The target is a bacterial isochorismatase hydrolase.

Target sequence: MTDLKTLRSLSGLPPEPASLSGSGLVMIDLQNTYREGVMRLEGVEPAIREAQALLERARNAGIPVFHVRHDAGPGSPYDLTAAIGQISDEVAPREGEPVITKAYPSSFVGTDLQAQLEAAGVKDVILAGFMTHMCVNSTARSAFNLGFRPTVVASATATRALPGPDGATVPAAAVQAASLAALGDLFAVVAPDAAAIRG

Starting nanobody, numbered sequentially along the chain: QVQLQESGGGLVEAGGSLRLSCLGSGLISSFLTVGWFRQAPGKEREFVASIFTEVPDTNYADSVKGRFTISRDNAKNTVYLQMSSLKPEDTAVYYCAGSSFSGPQVWGQGTQVTVSS

Folding the sequences together gives this model.
């Protein structure tokens, strides 16, 4: 009944989430953009609280933390000069934690994120942020293809309802579940929450 | 990549009106937002107004609220800035720009608006 095989399982890839020690934490697009207005996500508030808790644990463990933010320019919902485009206060970067600005869904495209992870000796990357189906998805897939080992913390991600190909609404819960299941087939270990990350 | 072309600038007396147009070489609906910006001589480029391409939501700088209206006509592939109650302070080169998830903002070449006192 519940013995579905993933490509990870068939390929002998480890099923366990990354431990905090030895990992880098990559915080993806945790911006006010997703908390209000046109881009507001379902479940965004609990997801930010989970990301905040994970960030605090990462800081206490002394592991590298990388903050990625999306910039779509002034007047957009991702306007880094306006309040709407800022990284949320709950997860604000500290001195010594790089802030990487991107203009594409993948955090690796047009950025120095790969070089920074490599310079920090990071192979295991823990991912949190927004949106599950978009920038988290694209970043996790890029990380895997570049030789990193991603873990996505599901409870620290959020998404929204989308139109399906027949025009019917795909609810946010379905987009969330399907996106994470697809990532877990090969590209990443999907941890249900921050408690599943040891250390 | 969609290119943007502004038109409709010119000389107008204070209190007058102009309508600027921003025409796309391809579908402007491929952008998330299209916005208007302006740059007066010796000053930094500043945000004026923006509109989402697929929902009615708009945003305005405080200095133009109540006087300027941004709108779009997707069938004509055009975004408009209707400027009324113009002041000499509105004198600038006006630019349109498109924002998306697939690269940097795309900018037009600009159109001059001059408001005489």

All structures and binding outcomes here come from computation, not from measurement.

Q: The binder's Phe52, in CDR2, rests against Val38 and Pro77 of the target. With the starting nanobody as the working design, what does F52K do?

A: Predicted affinity decreases. The variant cannot be placed reliably on the target, so its contacts are unknown. Valine and proline offer a nonpolar surface, which probably suits an aromatic ring better than a flexible, charged lysine.

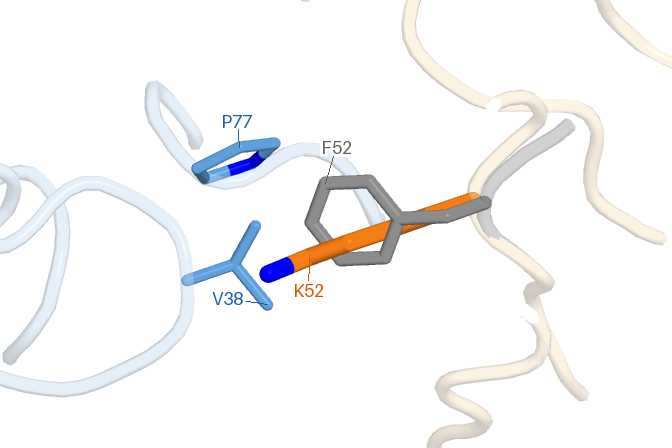
F52K near target Val38 and Pro77, with the variant laid onto the earlier design's pose, the old side chain gray, the new one orange and target residues blue. The close-ups each come from a single predicted structure, whose polar contacts are dashed; the discussion ignores those that don't recur across predictions.

Q: In the binder's CDR3, Ser102 only grazes target Ala103 and Tyr104. How does S102G fare?

A: This variant is expected to be a weaker binder, and no dependable pose emerges. The loss of such light contacts hardly explains that. Glycine allows more backbone conformations, so it may loosen the loop.

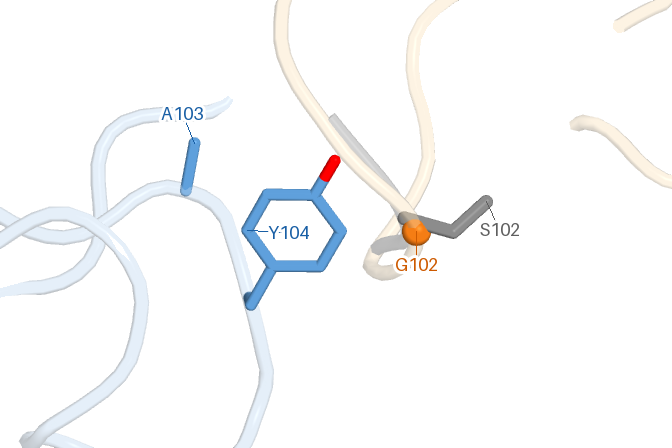
S102G beside target Ala103 and Tyr104.

Q: Leu32, in the binder's CDR1, lies against target Pro77 and Tyr78. What follows from L32Q?

A: The predicted effect is negative, and the arrangement of the complex becomes uncertain. Glutamine is similar in size to leucine but ends in a polar amide, probably a poor partner for the proline and tyrosine rings.

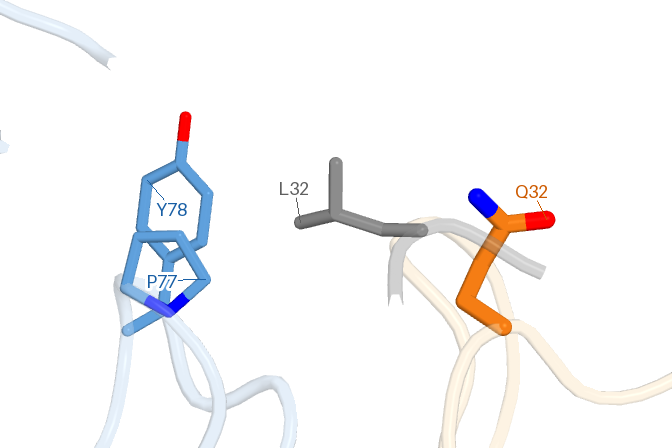
L32Q with target Pro77 and Tyr78.

Q: The binder's Gly103, in CDR3, forms a backbone-to-backbone hydrogen bond with the target's Ala103. What happens with G103E?

A: The substitution is predicted to impair binding, and the variant has no well-defined position on the target. Glutamate can make the same backbone bond in principle, but it adds bulk and charge where the chains come close. Either could interfere.

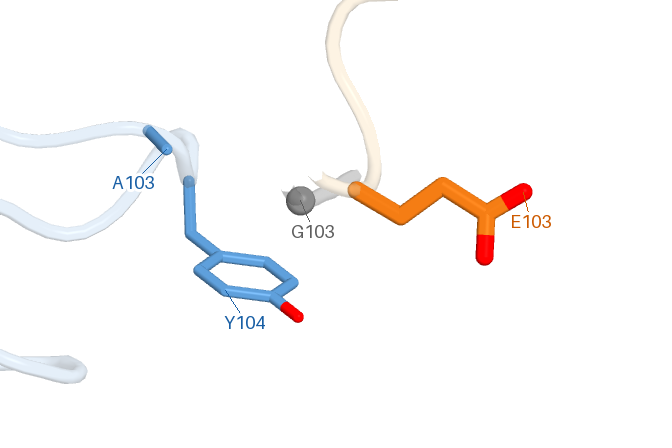
G103E next to target Ala103 and Tyr104.

Q: Ser50, in the binder's CDR2, sits against target Gly75 and hydrogen-bonds to its backbone. What is the effect of S50L?

A: Predicted affinity decreases, with no trustworthy pose to inspect. Leucine has no hydroxyl to offer the target backbone, and its larger side chain may crowd the loop around Gly75.

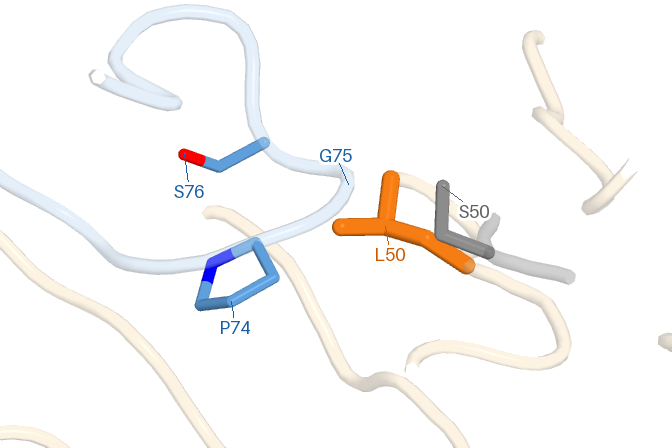
S50L and target Pro74, Gly75 and Ser76.

Q: G103Q puts a neutral amide in place of the binder glycine whose backbone bonds to target Ala103. How does it compare with the working design?

A: It is expected to be a weaker binder, and its placement is uncertain. Glutamine is close to glutamate in size but uncharged, so charge alone is unlikely to explain the G103E result. Bulk or the loss of glycine's backbone freedom fits both.

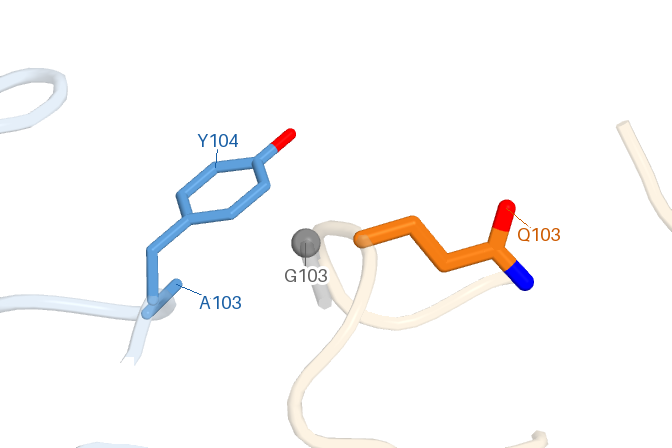
G103Q alongside target Ala103 and Tyr104.

Q: What does L32P do to the binder, whose CDR1 leucine leans on target Pro77 and Tyr78?

A: It is predicted to impair binding, and the complex cannot be modelled with confidence. Proline is largely nonpolar, but it has less reach than leucine and constrains the backbone. Together with L32Q, this suggests that the position needs a nonpolar side chain long enough to meet the target's rings.

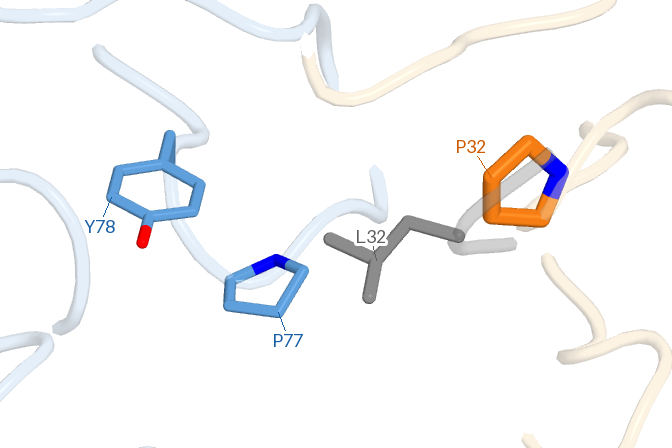
L32P near target Pro77 and Tyr78.

Q: G103A adds a single methyl group to the binder residue that pairs its backbone with target Ala103. What is the result?

A: The predicted effect is negative, again without a reliable pose. Alanine, glutamine and glutamate all fall short of glycine. The likeliest inference is that there is no room for a side chain, or that CDR3 needs a backbone conformation that glycine adopts most easily.

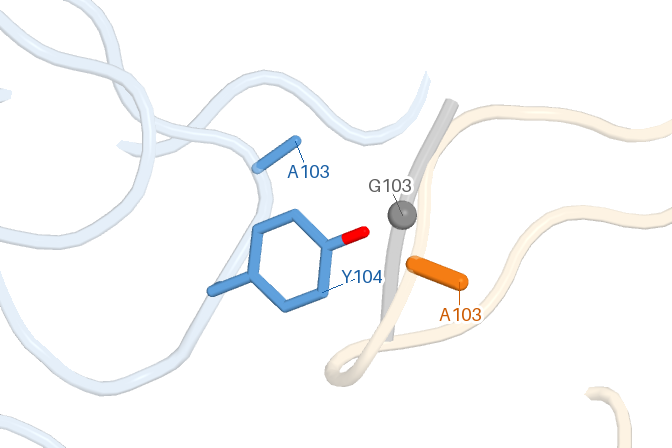
G103A with target Ala103 and Tyr104.

Q: The binder's Thr33, in CDR1, brushes target Gly75, Ser76 and Pro77. How does T33F change the prediction?

A: Predicted affinity decreases, and the variant settles into no convincing pose. A phenyl ring is much larger than threonine's side chain and lacks its hydroxyl, so it may fit poorly beside this target loop.

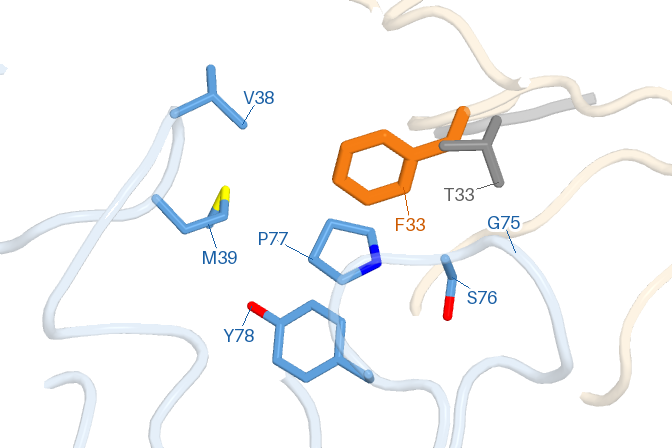
T33F among target residues including Gly75, Ser76, Pro77 and Tyr78.

Q: T33Y replaces the same binder threonine, lightly touching target Gly75 to Pro77, with a ring that carries a hydroxyl. What is expected?

A: A weaker binder is expected, and its contacts cannot be read with confidence. A hydroxyl at the far end of a ring cannot stand in for one near the backbone, and tyrosine probably shares phenylalanine's problem of size.

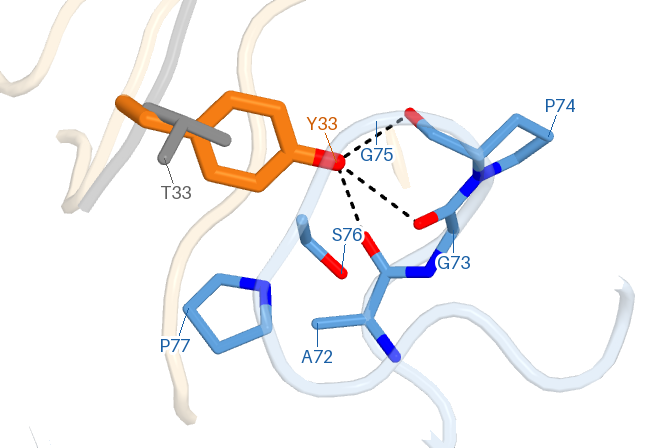
T33Y beside the target loop from Ala72 to Pro77.

Q: Ser100, in the binder's CDR3, makes only glancing contact with target His70 and Ala72. What does S100R do?

A: Predicted affinity increases greatly, and this variant becomes the working design. Arg100 merely skims target Ala72, while the neighboring binder Ser99 no longer nestles against that alanine. These contacts do not explain the gain. An effect on the shape of CDR3 or a longer-range electrostatic effect is possible, but neither is demonstrated.

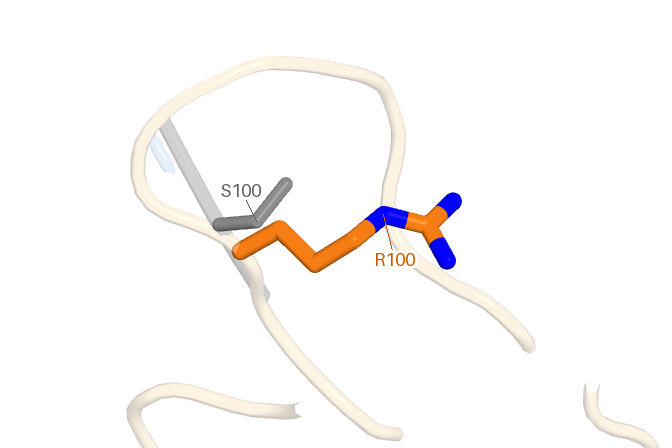
S100R, with no target residue close enough to be drawn.

Q: The next variant combines L32M, F52Y and Q105L. The binder's Leu32 contacts target Pro77 and Tyr78, and its Phe52 contacts target Val38 and Pro77. Its Gln105, in CDR3, lies against target Gly73 and hydrogen-bonds to the backbone of Pro74. How does the combination fare?

A: It is predicted to improve binding, and all three substitutions enter the working design. Met32 and Tyr52 keep their predecessors' partners, consistent with a long nonpolar chain and an aromatic ring suiting those sites. Leu105 gives up the glutamine's contacts and only grazes target Ala72. Elsewhere, the binder's Asn59 gains a hydrogen bond to the backbone of target Gly75. Because the substitutions arrive together, this variant cannot assign credit to any one of them.

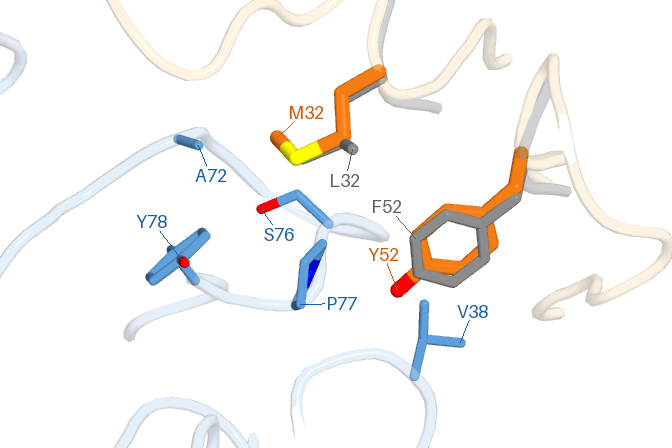
L32M and F52Y with target residues including Val38, Pro77 and Tyr78.

Q: In the working design, binder Thr33 lightly touches target Gly75 and Ser76. What comes of T33I, which retains threonine's branching near the backbone?

A: The predicted effect is strongly negative, even though Ile33 makes firmer contact with target Ser76. Isoleucine, phenylalanine and tyrosine are all larger than threonine, and all remove the hydroxyl near the backbone. The position therefore seems to favor something small and polar, though these variants do not separate size from polarity.

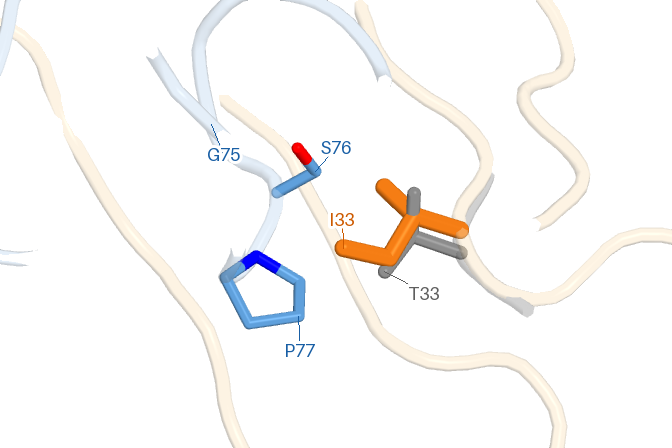
T33I near target Gly75, Ser76 and Pro77.

Q: The binder's Pro104, in CDR3, sits at the edge of contact with the target's Tyr104. What is the outcome of P104Y?

A: The variant is expected to be a weaker binder. The new tyrosine presses against target Ala103 and Tyr104, but binder Ser102 loses its contact with target Pro105. Proline may hold CDR3 in a shape that is worth more than the added contact from an aromatic ring.

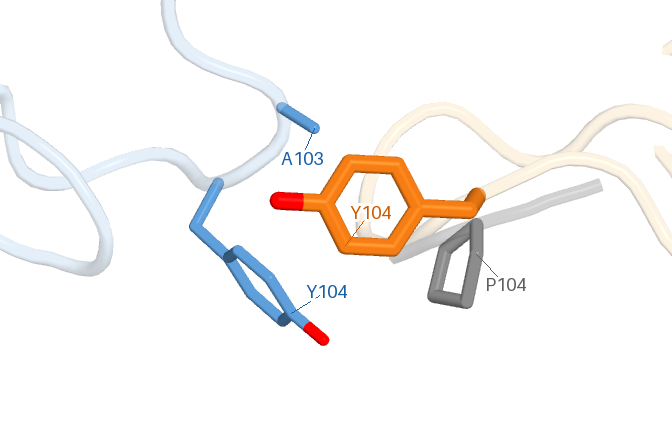
P104Y of the binder with Ala103 and Tyr104 of the target.

Q: Asn59, in the binder's CDR2, hydrogen-bonds to the backbone of target Gly75. What does the similarly shaped aspartate of N59D do?

A: Predicted affinity decreases, and Asp59 keeps no consistent contact with the target. Asparagine's amide can donate a hydrogen bond to a backbone carbonyl, whereas a charged aspartate side chain can only accept. Losing that donor is a plausible cause.

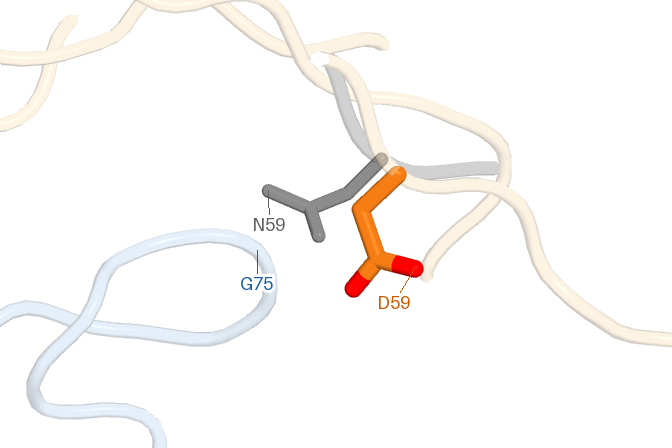
N59D beside target Gly75.

Q: In the working design, the binder's CDR3 residue Phe101 contacts target His70, Tyr78, Pro105, Met134 and Cys135, and its backbone hydrogen-bonds to His70. How does F101I perform?

A: It is predicted to impair binding severely. Ile101 keeps the backbone bond and the contact with Tyr78, but no longer fits against His70, Pro105, Met134 or Cys135. The broad, flat ring appears to fill a pocket formed by target strand, loop and helix residues. Isoleucine is also hydrophobic, but probably lacks the necessary reach and shape.

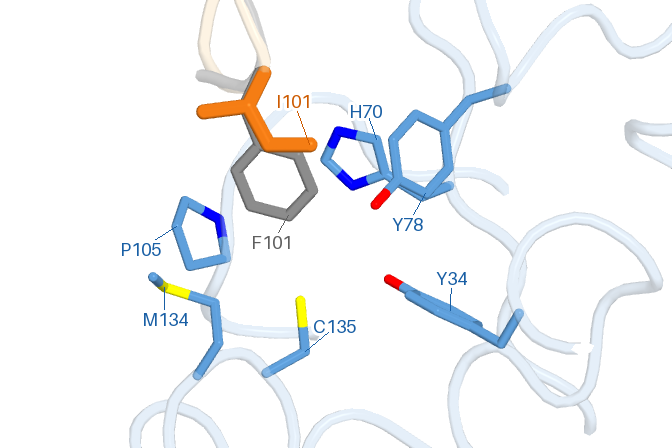
F101I with target residues including His70, Tyr78, Pro105, Met134 and Cys135.

Q: Binder Tyr52 lies against target Val38 and Pro77. What happens when Y52F restores the original phenylalanine, leaving the rest of the working design as it is?

A: The predicted effect is negative. Phe52 meets the same target residues, although binder Ser102 loses contact with target Pro105. This variant isolates position 52 and shows that tyrosine is favored in this background, without revealing what Met32 or Leu105 contributes. No hydrogen bond from the tyrosine hydroxyl to the target is evident, so its benefit may be indirect, perhaps through the way the binder is seated.

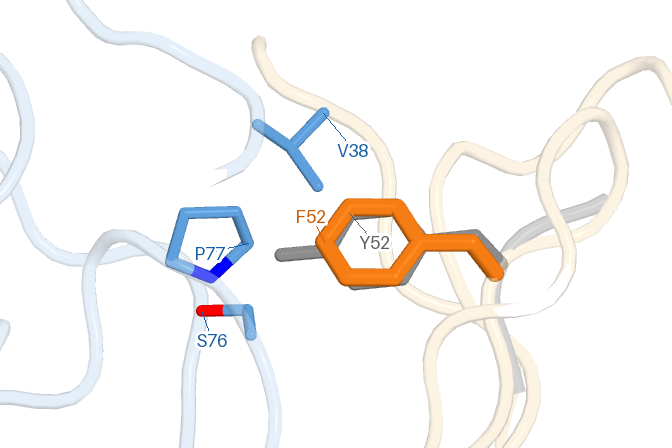
Y52F with target Val38, Ser76 and Pro77.

Q: Asp57, in the binder's CDR2, now makes only faint contact with target Val38. What does D57N do?

A: The variant is expected to be a stronger binder and becomes the working design. Asn57 touches Val38 just as faintly, so the contacts give no explanation. A neutral amide may be easier to accommodate near a nonpolar valine than a negative charge is.

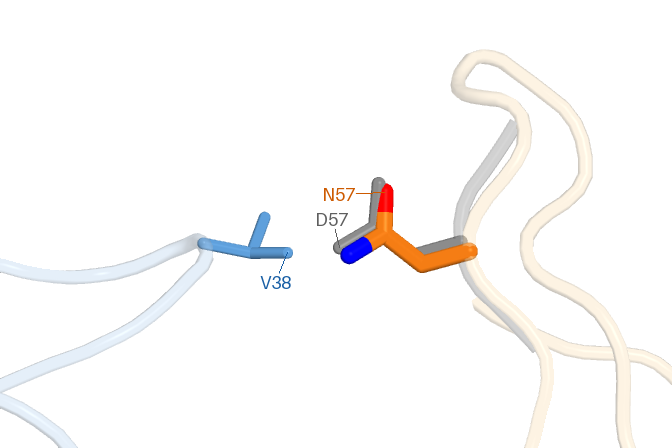
D57N near target Val38.

The best design overall carries L32M, F52Y, D57N, S100R and Q105L. It is expected to be a far stronger binder than the starting nanobody, and its interface is modelled with confidence.

Final sequence: QVQLQESGGGLVEAGGSLRLSCLGSGLISSFMTVGWFRQAPGKEREFVASIYTEVPNTNYADSVKGRFTISRDNAKNTVYLQMSSLKPEDTAVYYCAGSRFSGPLVWGQGTQVTVSS

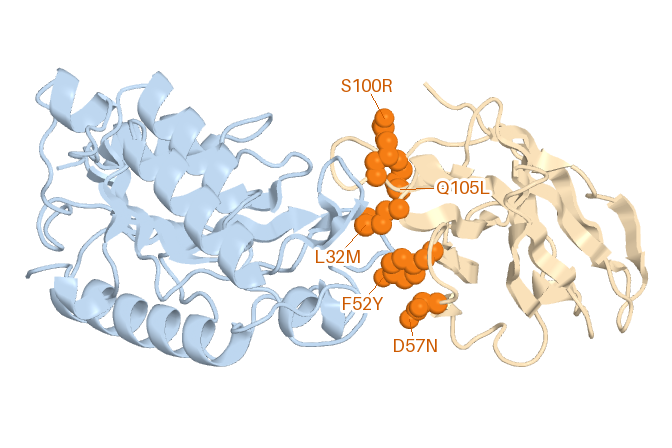
The whole final complex, with the target pale blue, the binder pale orange and the side chains that differ from the start shown as orange spheres.

Against this target, the predictions favor an aromatic ring at binder position 101, where phenylalanine reaches target His70, Tyr78, Pro105, Met134 and Cys135. They also favor covering target Val38, Pro77 and Tyr78 with an aromatic residue at binder position 52, preferably tyrosine, and a long nonpolar one at 32, such as methionine or leucine.

The target's loop backbone supplies the polar partners. The binder's Ser50 and Asn59 hydrogen-bond to target Gly75, its Ser99 to target Ala72, and its Gly103 to target Ala103. The binder's framework residues Phe37 and Phe47 rest against target Pro74, though neither they nor Ser99 were varied. Binder Arg100 and Asn57 are favored for reasons their contacts leave open, while Leu105 was tried only in combination.

The predictions argue against any side chain at binder position 103, against larger residues in place of Thr33 or Ser50, and against lysine at 52, aspartate at 59, or glutamine or proline at 32. They also favor keeping the binder's Ser102 and Pro104, which may preserve the shape of CDR3. As T33I and P104Y show, added contact with the target need not raise predicted affinity.